The target is a DUF2007 domain-containing protein from Weeksellaceae, possibly a single domain of it: MKNPVPVFESESEKEIITVKALLEDAGIAVTDSGADHPKEDNGLASLFVDLPDEARAFKIIDAWLQENESE

The starting binder is an antibody Fv: VH: QVQLVQSGAEVKKPGSSVKVSCKASGGTSNSYYLGWVRQAPGQGLEWVGSVFFNYGIANYARKFQGRVTITADKSSNIAYMELTSLRFEDTAVYYCARSEPGGRKYIIGKRQYGLGVWGQGTTVTVSS VL: QSALTQPPSASGSPGQSVTISCTGTYNDDDSLEGVSWYQQHAGKVPKLMIFEVSKRPSGVPDRFSGSKSGNTASLTVSGLQAEDEADYYCSSYDFDEHGIVFGGGTKLTVL

Modelled complex:
């Protein structure tokens, strides 16, 4: 990943797995910093995408957040 | 409550460099977007660059690319902005400001860039 | 080249409403991502009034409201009070710059 930017953070491992899969299903390469950063250090895990994918990633994540908050 | 405290005023000569610090105190989040915004006398706000504090990933406004370096020291909760090859037009108040992460989850991009907490500002004067 | 255009000034009398516009340079519905509005009194640090187009931070009165239509965002200040006299800046996330862009600012005068 040439120019990583974080696009999603969560305390929930289930949410990280879900959002990562959504982005990967859309053809976006994702790096999961949760495996590289101890959860106890900041309590959050992060997903990173390459800079050119930032706009697409935010659209996908925003749509997912809207659907989950309505429940 | 998070407070951002910046280093003191600087008087610099043209061609020199300045390094401004910004320390978070009174509370901590390790995953936030810290922006540097300047304001020349009588002028508007201008974004200089930002850093994702916990990871040290920085982005710079095109105007400052090559002259600015923004870093973060996670262990001390201090971010720095260094501007080199100073010119008279770099005279400004330099603010650090941070986005607030949404509740327990957030989208770091567009939702994070509302800068809700501001430092007091650091006046940098470039004078011969 | 995508700047945010604001009128340089706006004015209203106490109790009235004023709307300040913020227009993206390119006529593209996606040009205004994550619009925020900042209030700055003379000699003071900026204060976030609106984020995500229309959301108010805690402590900001509901007479400040934000909206967006096409490539124009608006800040509406209703029930104008003397303390609303300040400079107002919009900002947006620019995916081409991968960073924040500010409008030129609007000086609001309360007559």
């Amino acid at each position: 990943m040439k120019n990583p930017v974080p696009v999603f953070e969560s305390e929930s491992e289930k949410e990280i797995i879900t959002v990562k899969a959504l982005l990967e299903d859309a053809g976006i390469a994702v790096t999961d910093s949760g495996a590289d950063h101890p959860k106890e250090d900041n309590g959050l895990a992060s997903l990173f995408v390459d800079l050119p994918d930032e706009a697409r990633a935010f659209k996908i994540i925003d749509a997912w957040l809207q659907e989950n908050e309505s429940e | 409550q998070v407070q951002l405290v910046q280093s003191g005023a600087e008087v610099k000569k043209p061609g020199s460099s300045v390094k401004v610090s910004c320390k978070a105190s009174g509370g901590t989040s390790n995953s936030y977007y810290l922006g540097w915004v300047r304001q020349a006398p009588g002028q508007g706000l201008e974004w200089v660059g930002s850093v994702f504090f916990n990871y040290g990933i920085a982005n710079y406004a095109r105007k400052f690319q090559g002259r600015v370096t923004i870093t973060a020291d996670k262990s001390s909760n201090i971010a720095y902005m260094e501007l080199t090859s100073l010119r008279f037009e770099d005279t400004a108040v330099y603010y650090c400001a941070r986005s607030e992460p949404g509740g327990r989850k957030y989208i770091i991009g567009k939702r994070q860039y509302g800068l809700g907490v501001w430092g007091q500002g650091t006046t940098v004067t470039v004078s011969s | 080249q995508s700047a945010l255009t604001q009128p340089p000034s706006a004015s209203g009398s106490p109790g009235q409403s004023v709307t300040i516009s913020c227009t993206g340079t390119y006529n593209d519905d996606d040009s205004l991502e994550g619009v925020s509005w900042y209030q700055q009194h003379a000699g003071k640090v900026p204060k976030l009034m609106i984020f995500e187009v229309s959301k108010r931070p805690s402590g900001v009165p509901d007479r400040f409201s934000g909206s967006k239509s096409g490539n124009t965002a608006s800040l509406t200040v209703s029930g104008l009070q003397a303390e609303d006299e300040a400079d107002y800046y919009c900002s947006s996330y620019d995916f081409d710059e991968h960073g924040i862009v500010f409008g030129g600012g609007t000086k609001l005068t309360v007559l």

The site spans target strands bearing Pro6, Glu9 and Phe48, nearby loops, and helices bearing Glu15, Glu54, Phe58 and Asp62. Binder residues carry H: or L: for heavy or light chain, numbered sequentially along each, while unprefixed residues belong to the target. All structures and changes in binding are computed predictions, unconfirmed by measurement. Each trial is compared with the parent, the best design so far.

The first trial pairs H:Y106K with H:K110M in CDR-H3 and scores level with the parent, which stays. H:Tyr106 rested against Glu9, whereas the lysine bonds backbone to backbone with it, lies along Phe8 and Leu65, and forms a salt bridge with Glu15. Position 110 loses its bridge to Asp62 and the binder repositions, so gains and losses may cancel.

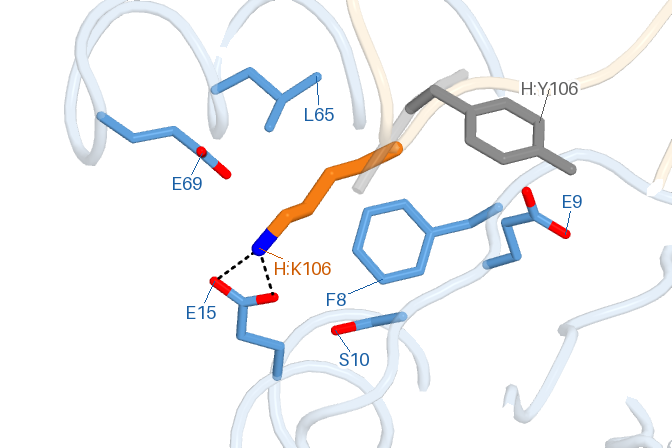
H:Y106K near target Phe8, Glu9, Glu15 and Leu65, with the old side chain gray, the new one orange and the target blue. Throughout, dashed lines are the polar contacts of just the one model drawn; the description keeps to bonds found in a majority of the models.

With H:N54R, H:Y106K and H:I107M, the modelled interface improves, giving a new parent. In CDR-H2, an asparagine that only grazed the target becomes an arginine reaching Asp41 and Leu44. H:Lys106 again engages Glu9 and Glu15, and flexible H:Met107 trades isoleucine's Leu65 contact for Phe58, Ile61 and Asp62 as the binder resettles. Positive charges plausibly suit this acidic surface, though no replacement can be credited alone.

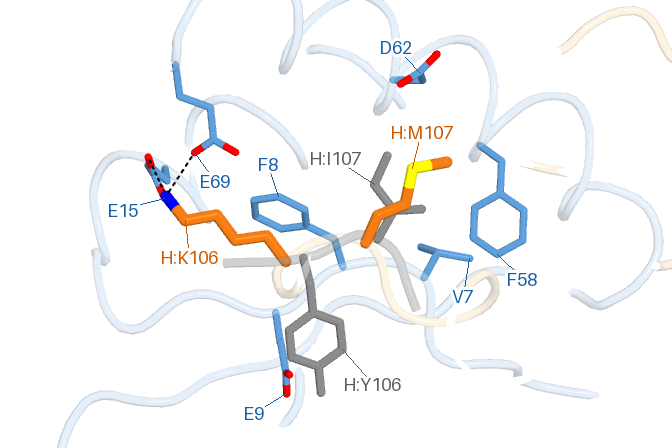
H:Y106K and H:I107M beside target Phe8, Glu9, Glu15, Phe58 and Asp62.

H:Y55K with L:F95A scores below the parent. H:Tyr55 lay against His37, Ser46 and Phe48, hydrogen-bonding to Ser46. Lysine keeps Phe48 and finds Asp41 and the Ser33 backbone. In CDR-L3, alanine abandons the ring's contacts with Glu54, Ala55 and Phe58, and neighbouring L:Tyr93 lets go of Glu54. The new polar contacts apparently cannot replace two aromatic rings.

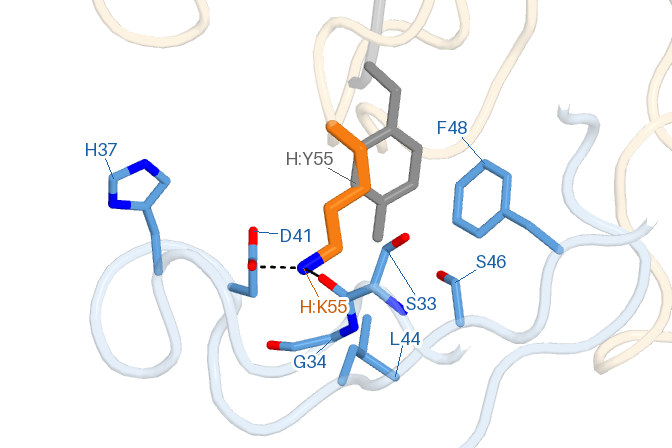
H:Y55K among target Ser33, His37, Asp41, Ser46 and Phe48.

Combining H:R54Y and H:Y55F is inferior by the score. Tyrosine at 54 merely brushes Pro38, giving up Asp41 and Leu44. Phenylalanine at 55 retains His37 and Phe48 but lacks the hydroxyl to bond with Ser46. Either polar loss could be responsible.

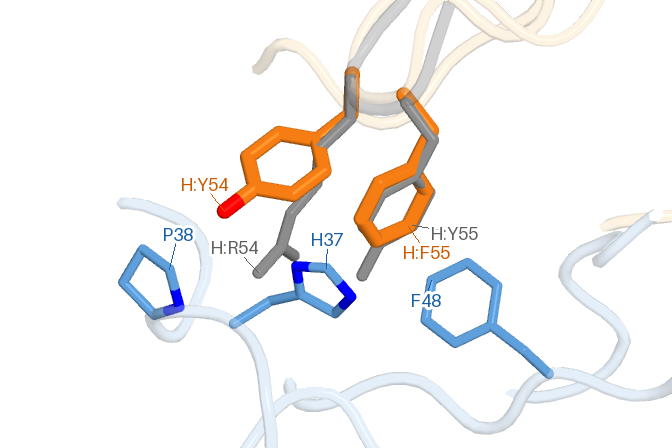
H:R54Y and H:Y55F near target His37, Pro38 and Phe48, with the old binder overlaid on the new pose.

H:R104Y, alone in CDR-H3, scores far above the parent and succeeds it. The arginine touched Glu71, while the tyrosine has no lasting target contact, so direct interactions do not explain the gain. Nearby, H:Gly109 gains a backbone hydrogen bond with Pro6 and H:Lys110 settles against Phe58, although H:Ile108 releases Val7. The replacement may change how the loop sits.

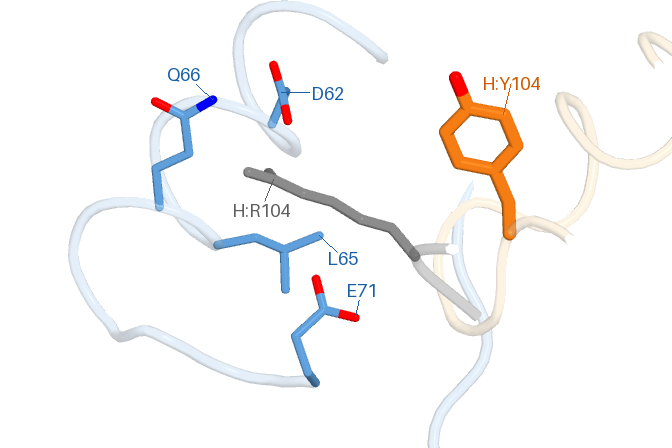
H:R104Y with target Asp62, Leu65, Gln66 and Glu71.

Under H:I57V, L:Y93S and L:F95L, the modelled interface deteriorates sharply. H:Ile57 covered Pro4 and Phe48, but the shorter valine hardly reaches Pro4. Both light-chain replacements lose their hold on the helix around Glu54, including the tyrosine's hydrogen bond, and the binder moves. Smaller side chains seem unable to span these gaps.

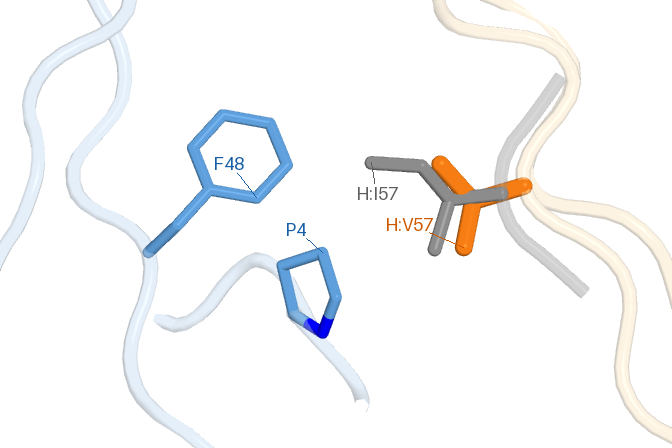
H:I57V beside target Pro4 and Phe48.

The trial of H:Y55W, H:I108V and H:K110L comes in below the parent. Tryptophan keeps the tyrosine's packing partners, adds His37 and hydrogen-bonds to Ser46 instead of Ser33. Valine extends isoleucine's Pro6 and Glu9 contacts to Val7 and Phe8. Leucine, however, leaves Phe58, and the H:Gly109 bond to Pro6 and H:Arg111 bridge to Glu9 disappear. A disturbed CDR-H3 may outweigh the local gains.

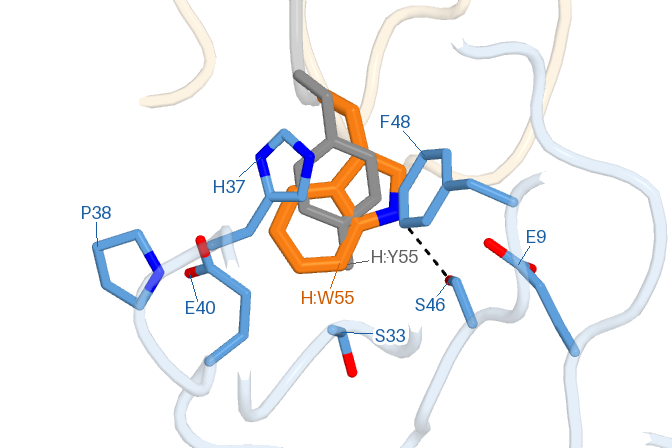
H:Y55W among target Ser33, His37, Ser46 and Phe48.

H:I108Y together with L:F95V is far inferior by the score. Neither newcomer holds the target, where their predecessors touched Pro6 and Glu9, and Glu54, Ala55 and Phe58, respectively. The binder shifts, breaking the H:Lys106 backbone bond with Glu9. Tyrosine may be too bulky beside the strand, and valine too short for the helix.

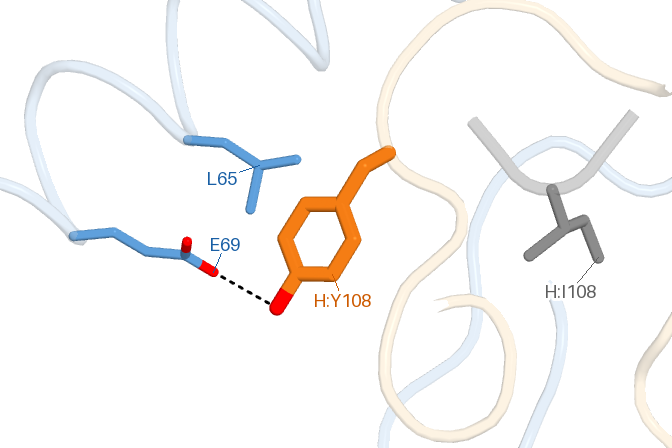
H:I108Y with target Leu65 and Glu69, the old binder overlaid on the new pose.

Pairing H:F52Y with H:I108V improves the modelled interface, and both carry forward. The ring at 52 in CDR-H2 stays on Pro6, while its added hydroxyl allows a hydrogen bond to Glu9. Compact valine again lies along the whole stretch from Pro6 to Glu9. Both look like fine adjustments to the strand, with their separate shares unknown.

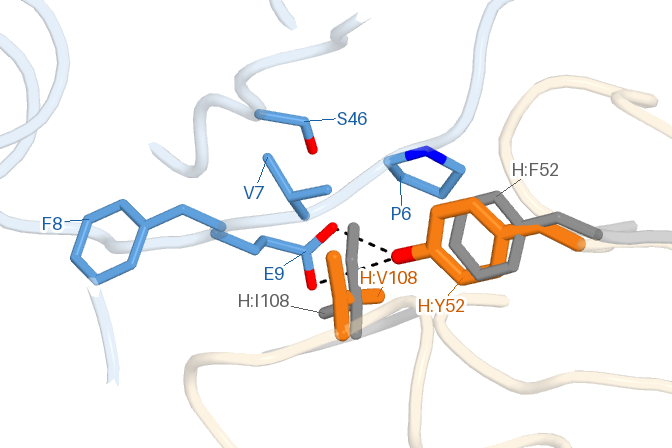
H:F52Y and H:I108V along target Pro6, Val7, Phe8 and Glu9.

H:N30S and H:Q112K leave the score essentially unchanged, so the parent stands. Neither original residue held the target. Serine in CDR-H1 now skims Glu40, and lysine in CDR-H3 bridges to Glu54. Exposed salt bridges often yield little because water competes for the charges, which may apply here.

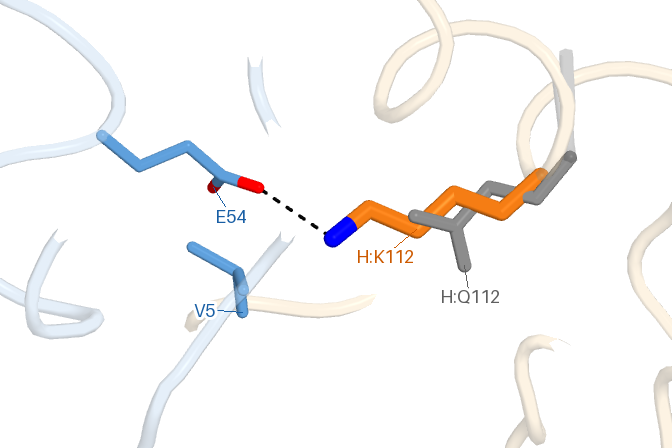
H:Q112K with target Val5 and Glu54.

Next come H:Y104R, H:K110M and H:Q112K, which score far below the parent. The restored arginine just grazes Glu71, and methionine loses the lysine's Phe58 contact. H:Lys112 bridges to Asp62 this time, but the H:Gly109 bond to Pro6 goes, suggesting that the loop sits differently.

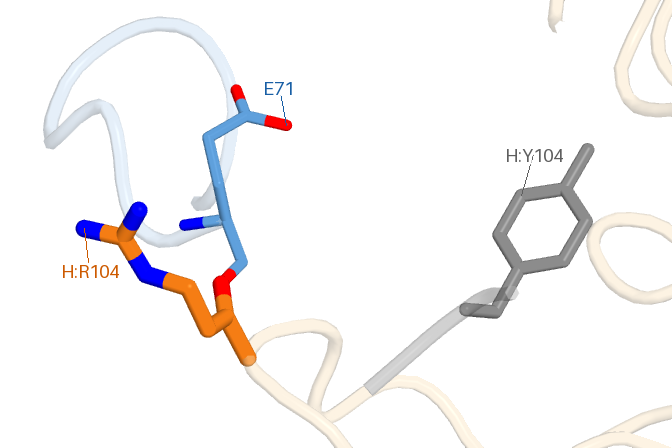
H:Y104R near target Glu71, with the old binder overlaid on the new pose.

The modelled interface deteriorates greatly with H:L34I, H:Y104R and H:K110M. Position 34 in CDR-H1 and position 104 are clear of the target before and after. Again the Phe58 contact at 110 and the H:Gly109 bond vanish, now along with the H:Arg111 bridge to Glu9. The two replacements shared with the previous trial are the likelier causes.

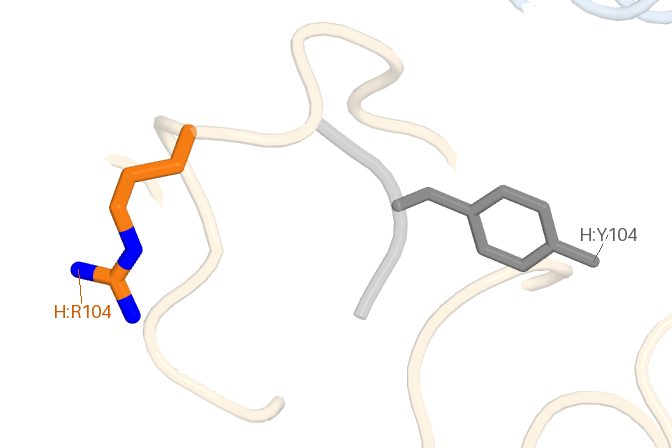
H:Y104R, with the old binder overlaid on the new pose and no target residue close enough to draw.

L:I100L scores about the same as the parent and is not kept. This CDR-L3 position engages the target with neither side chain, consistent with tolerance of a similar hydrophobic residue.

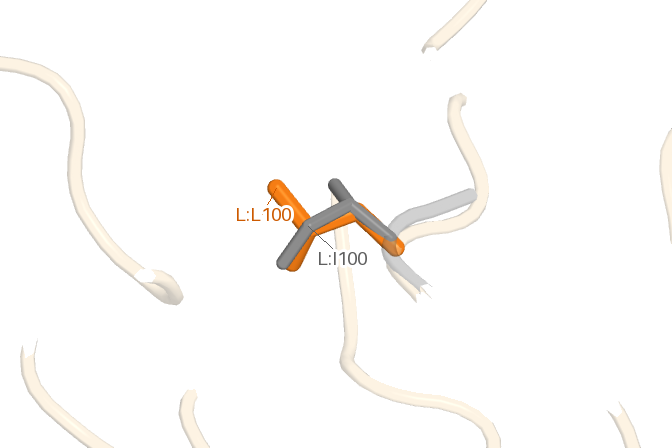
L:I100L, with no target residue close enough to draw.

On its own, H:K110M is much inferior by the score. Methionine fails to keep the Phe58 contact, and H:Gly109 and H:Ile57 release Pro6 and Pro4. Lysine offers a hydrocarbon stem with a charged tip, which may position the loop between aromatic and acidic residues. The same replacement came with no net loss in the first trial, so its cost may depend on the surrounding loop or have been offset there.

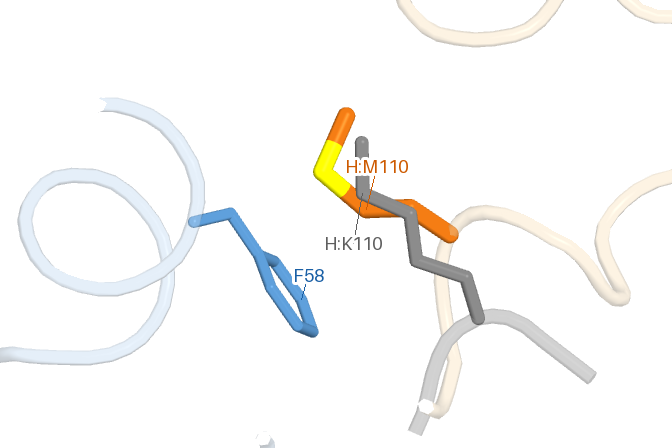
H:K110M beside target Phe58.

H:N30S plus H:Y104R falls far below the parent's score. Serine again skims Glu40. Unlike the tyrosine, arginine reaches the target, bridging to Asp62 and touching Leu65, yet H:Gly109 loses Pro6 and H:Lys110 loses Phe58. Since H:N30S appeared in a neutral trial, arginine is the likelier cause.

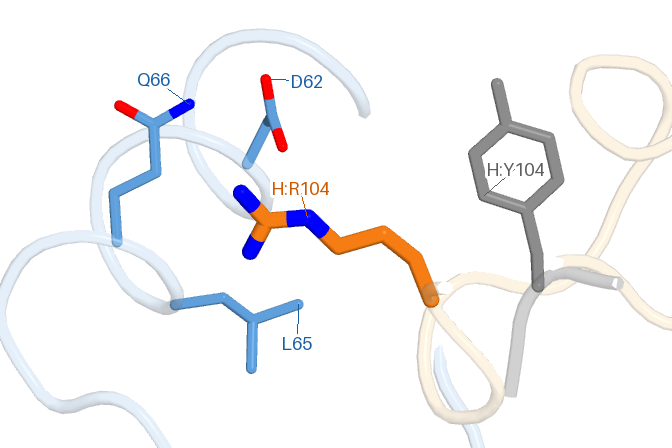
H:Y104R near target Asp62, Leu65 and Gln66.

With H:Y104R, H:Q112K and L:G99E, the modelled interface deteriorates steeply. Positions 104 and 112, previously unengaged, form salt bridges, the arginine with Asp62 and Glu69 and the lysine with Glu54. Position 99 in CDR-L3 stays clear of the target, and H:Ile57 loses Pro4. These contacts do not explain the drop, though every trial restoring H:Arg104 scores far lower.

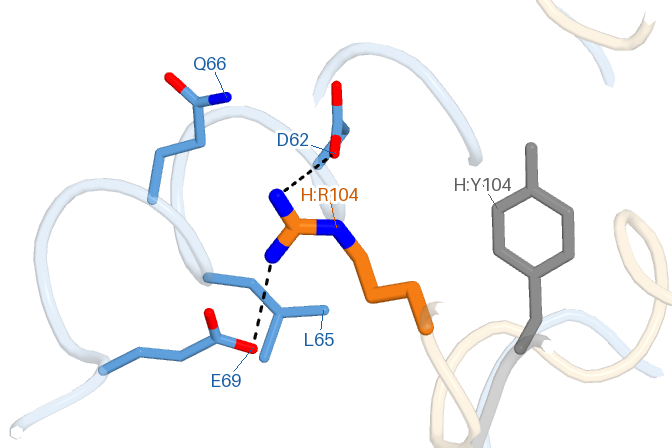
H:Y104R with target Asp62, Leu65, Gln66 and Glu69.

The best design carries H:F52Y, H:N54R, H:R104Y, H:Y106K, H:I107M and H:I108V, and scores far above the start with a confidently predicted interface: VH: QVQLVQSGAEVKKPGSSVKVSCKASGGTSNSYYLGWVRQAPGQGLEWVGSVYFRYGIANYARKFQGRVTITADKSSNIAYMELTSLRFEDTAVYYCARSEPGGYKKMVGKRQYGLGVWGQGTTVTVSS VL: QSALTQPPSASGSPGQSVTISCTGTYNDDDSLEGVSWYQQHAGKVPKLMIFEVSKRPSGVPDRFSGSKSGNTASLTVSGLQAEDEADYYCSSYDFDEHGIVFGGGTKLTVL

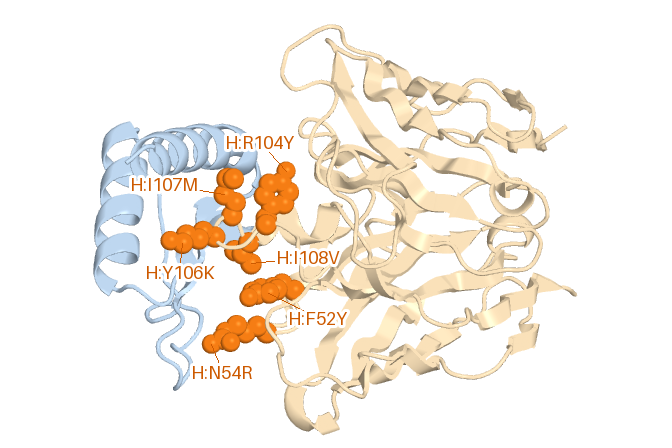
The final complex, with the target pale blue, the binder pale orange and side chains differing from the start as orange spheres.

For this target, the predictions favor a CDR-H3 fitted along the strand from Pro6 to Glu9. H:Lys106 and H:Gly109 supply backbone hydrogen bonds, with compact H:Val108 between them. H:Lys106 and H:Arg111 meet Glu15 and Glu9, while the long side chains of H:Met107 and H:Lys110 reach Phe58. Position 104 does better with tyrosine than arginine, despite not gripping the target.

On either side, the predictions favor aromatic rings: H:Tyr52 and H:Tyr55, with hydroxyls for Glu9 and Ser46, and L:Tyr93 and L:Phe95 against the Glu54 helix. H:Arg54 and H:Ile57 add reach toward Leu44, Pro4 and Phe48, though evidence for these flanking positions comes from combined replacements. The predictions argue against shrinking those side chains, adding bulk at H:Val108, replacing H:Lys110 with a hydrophobic residue, or assuming that another salt bridge will help simply because the target is acidic.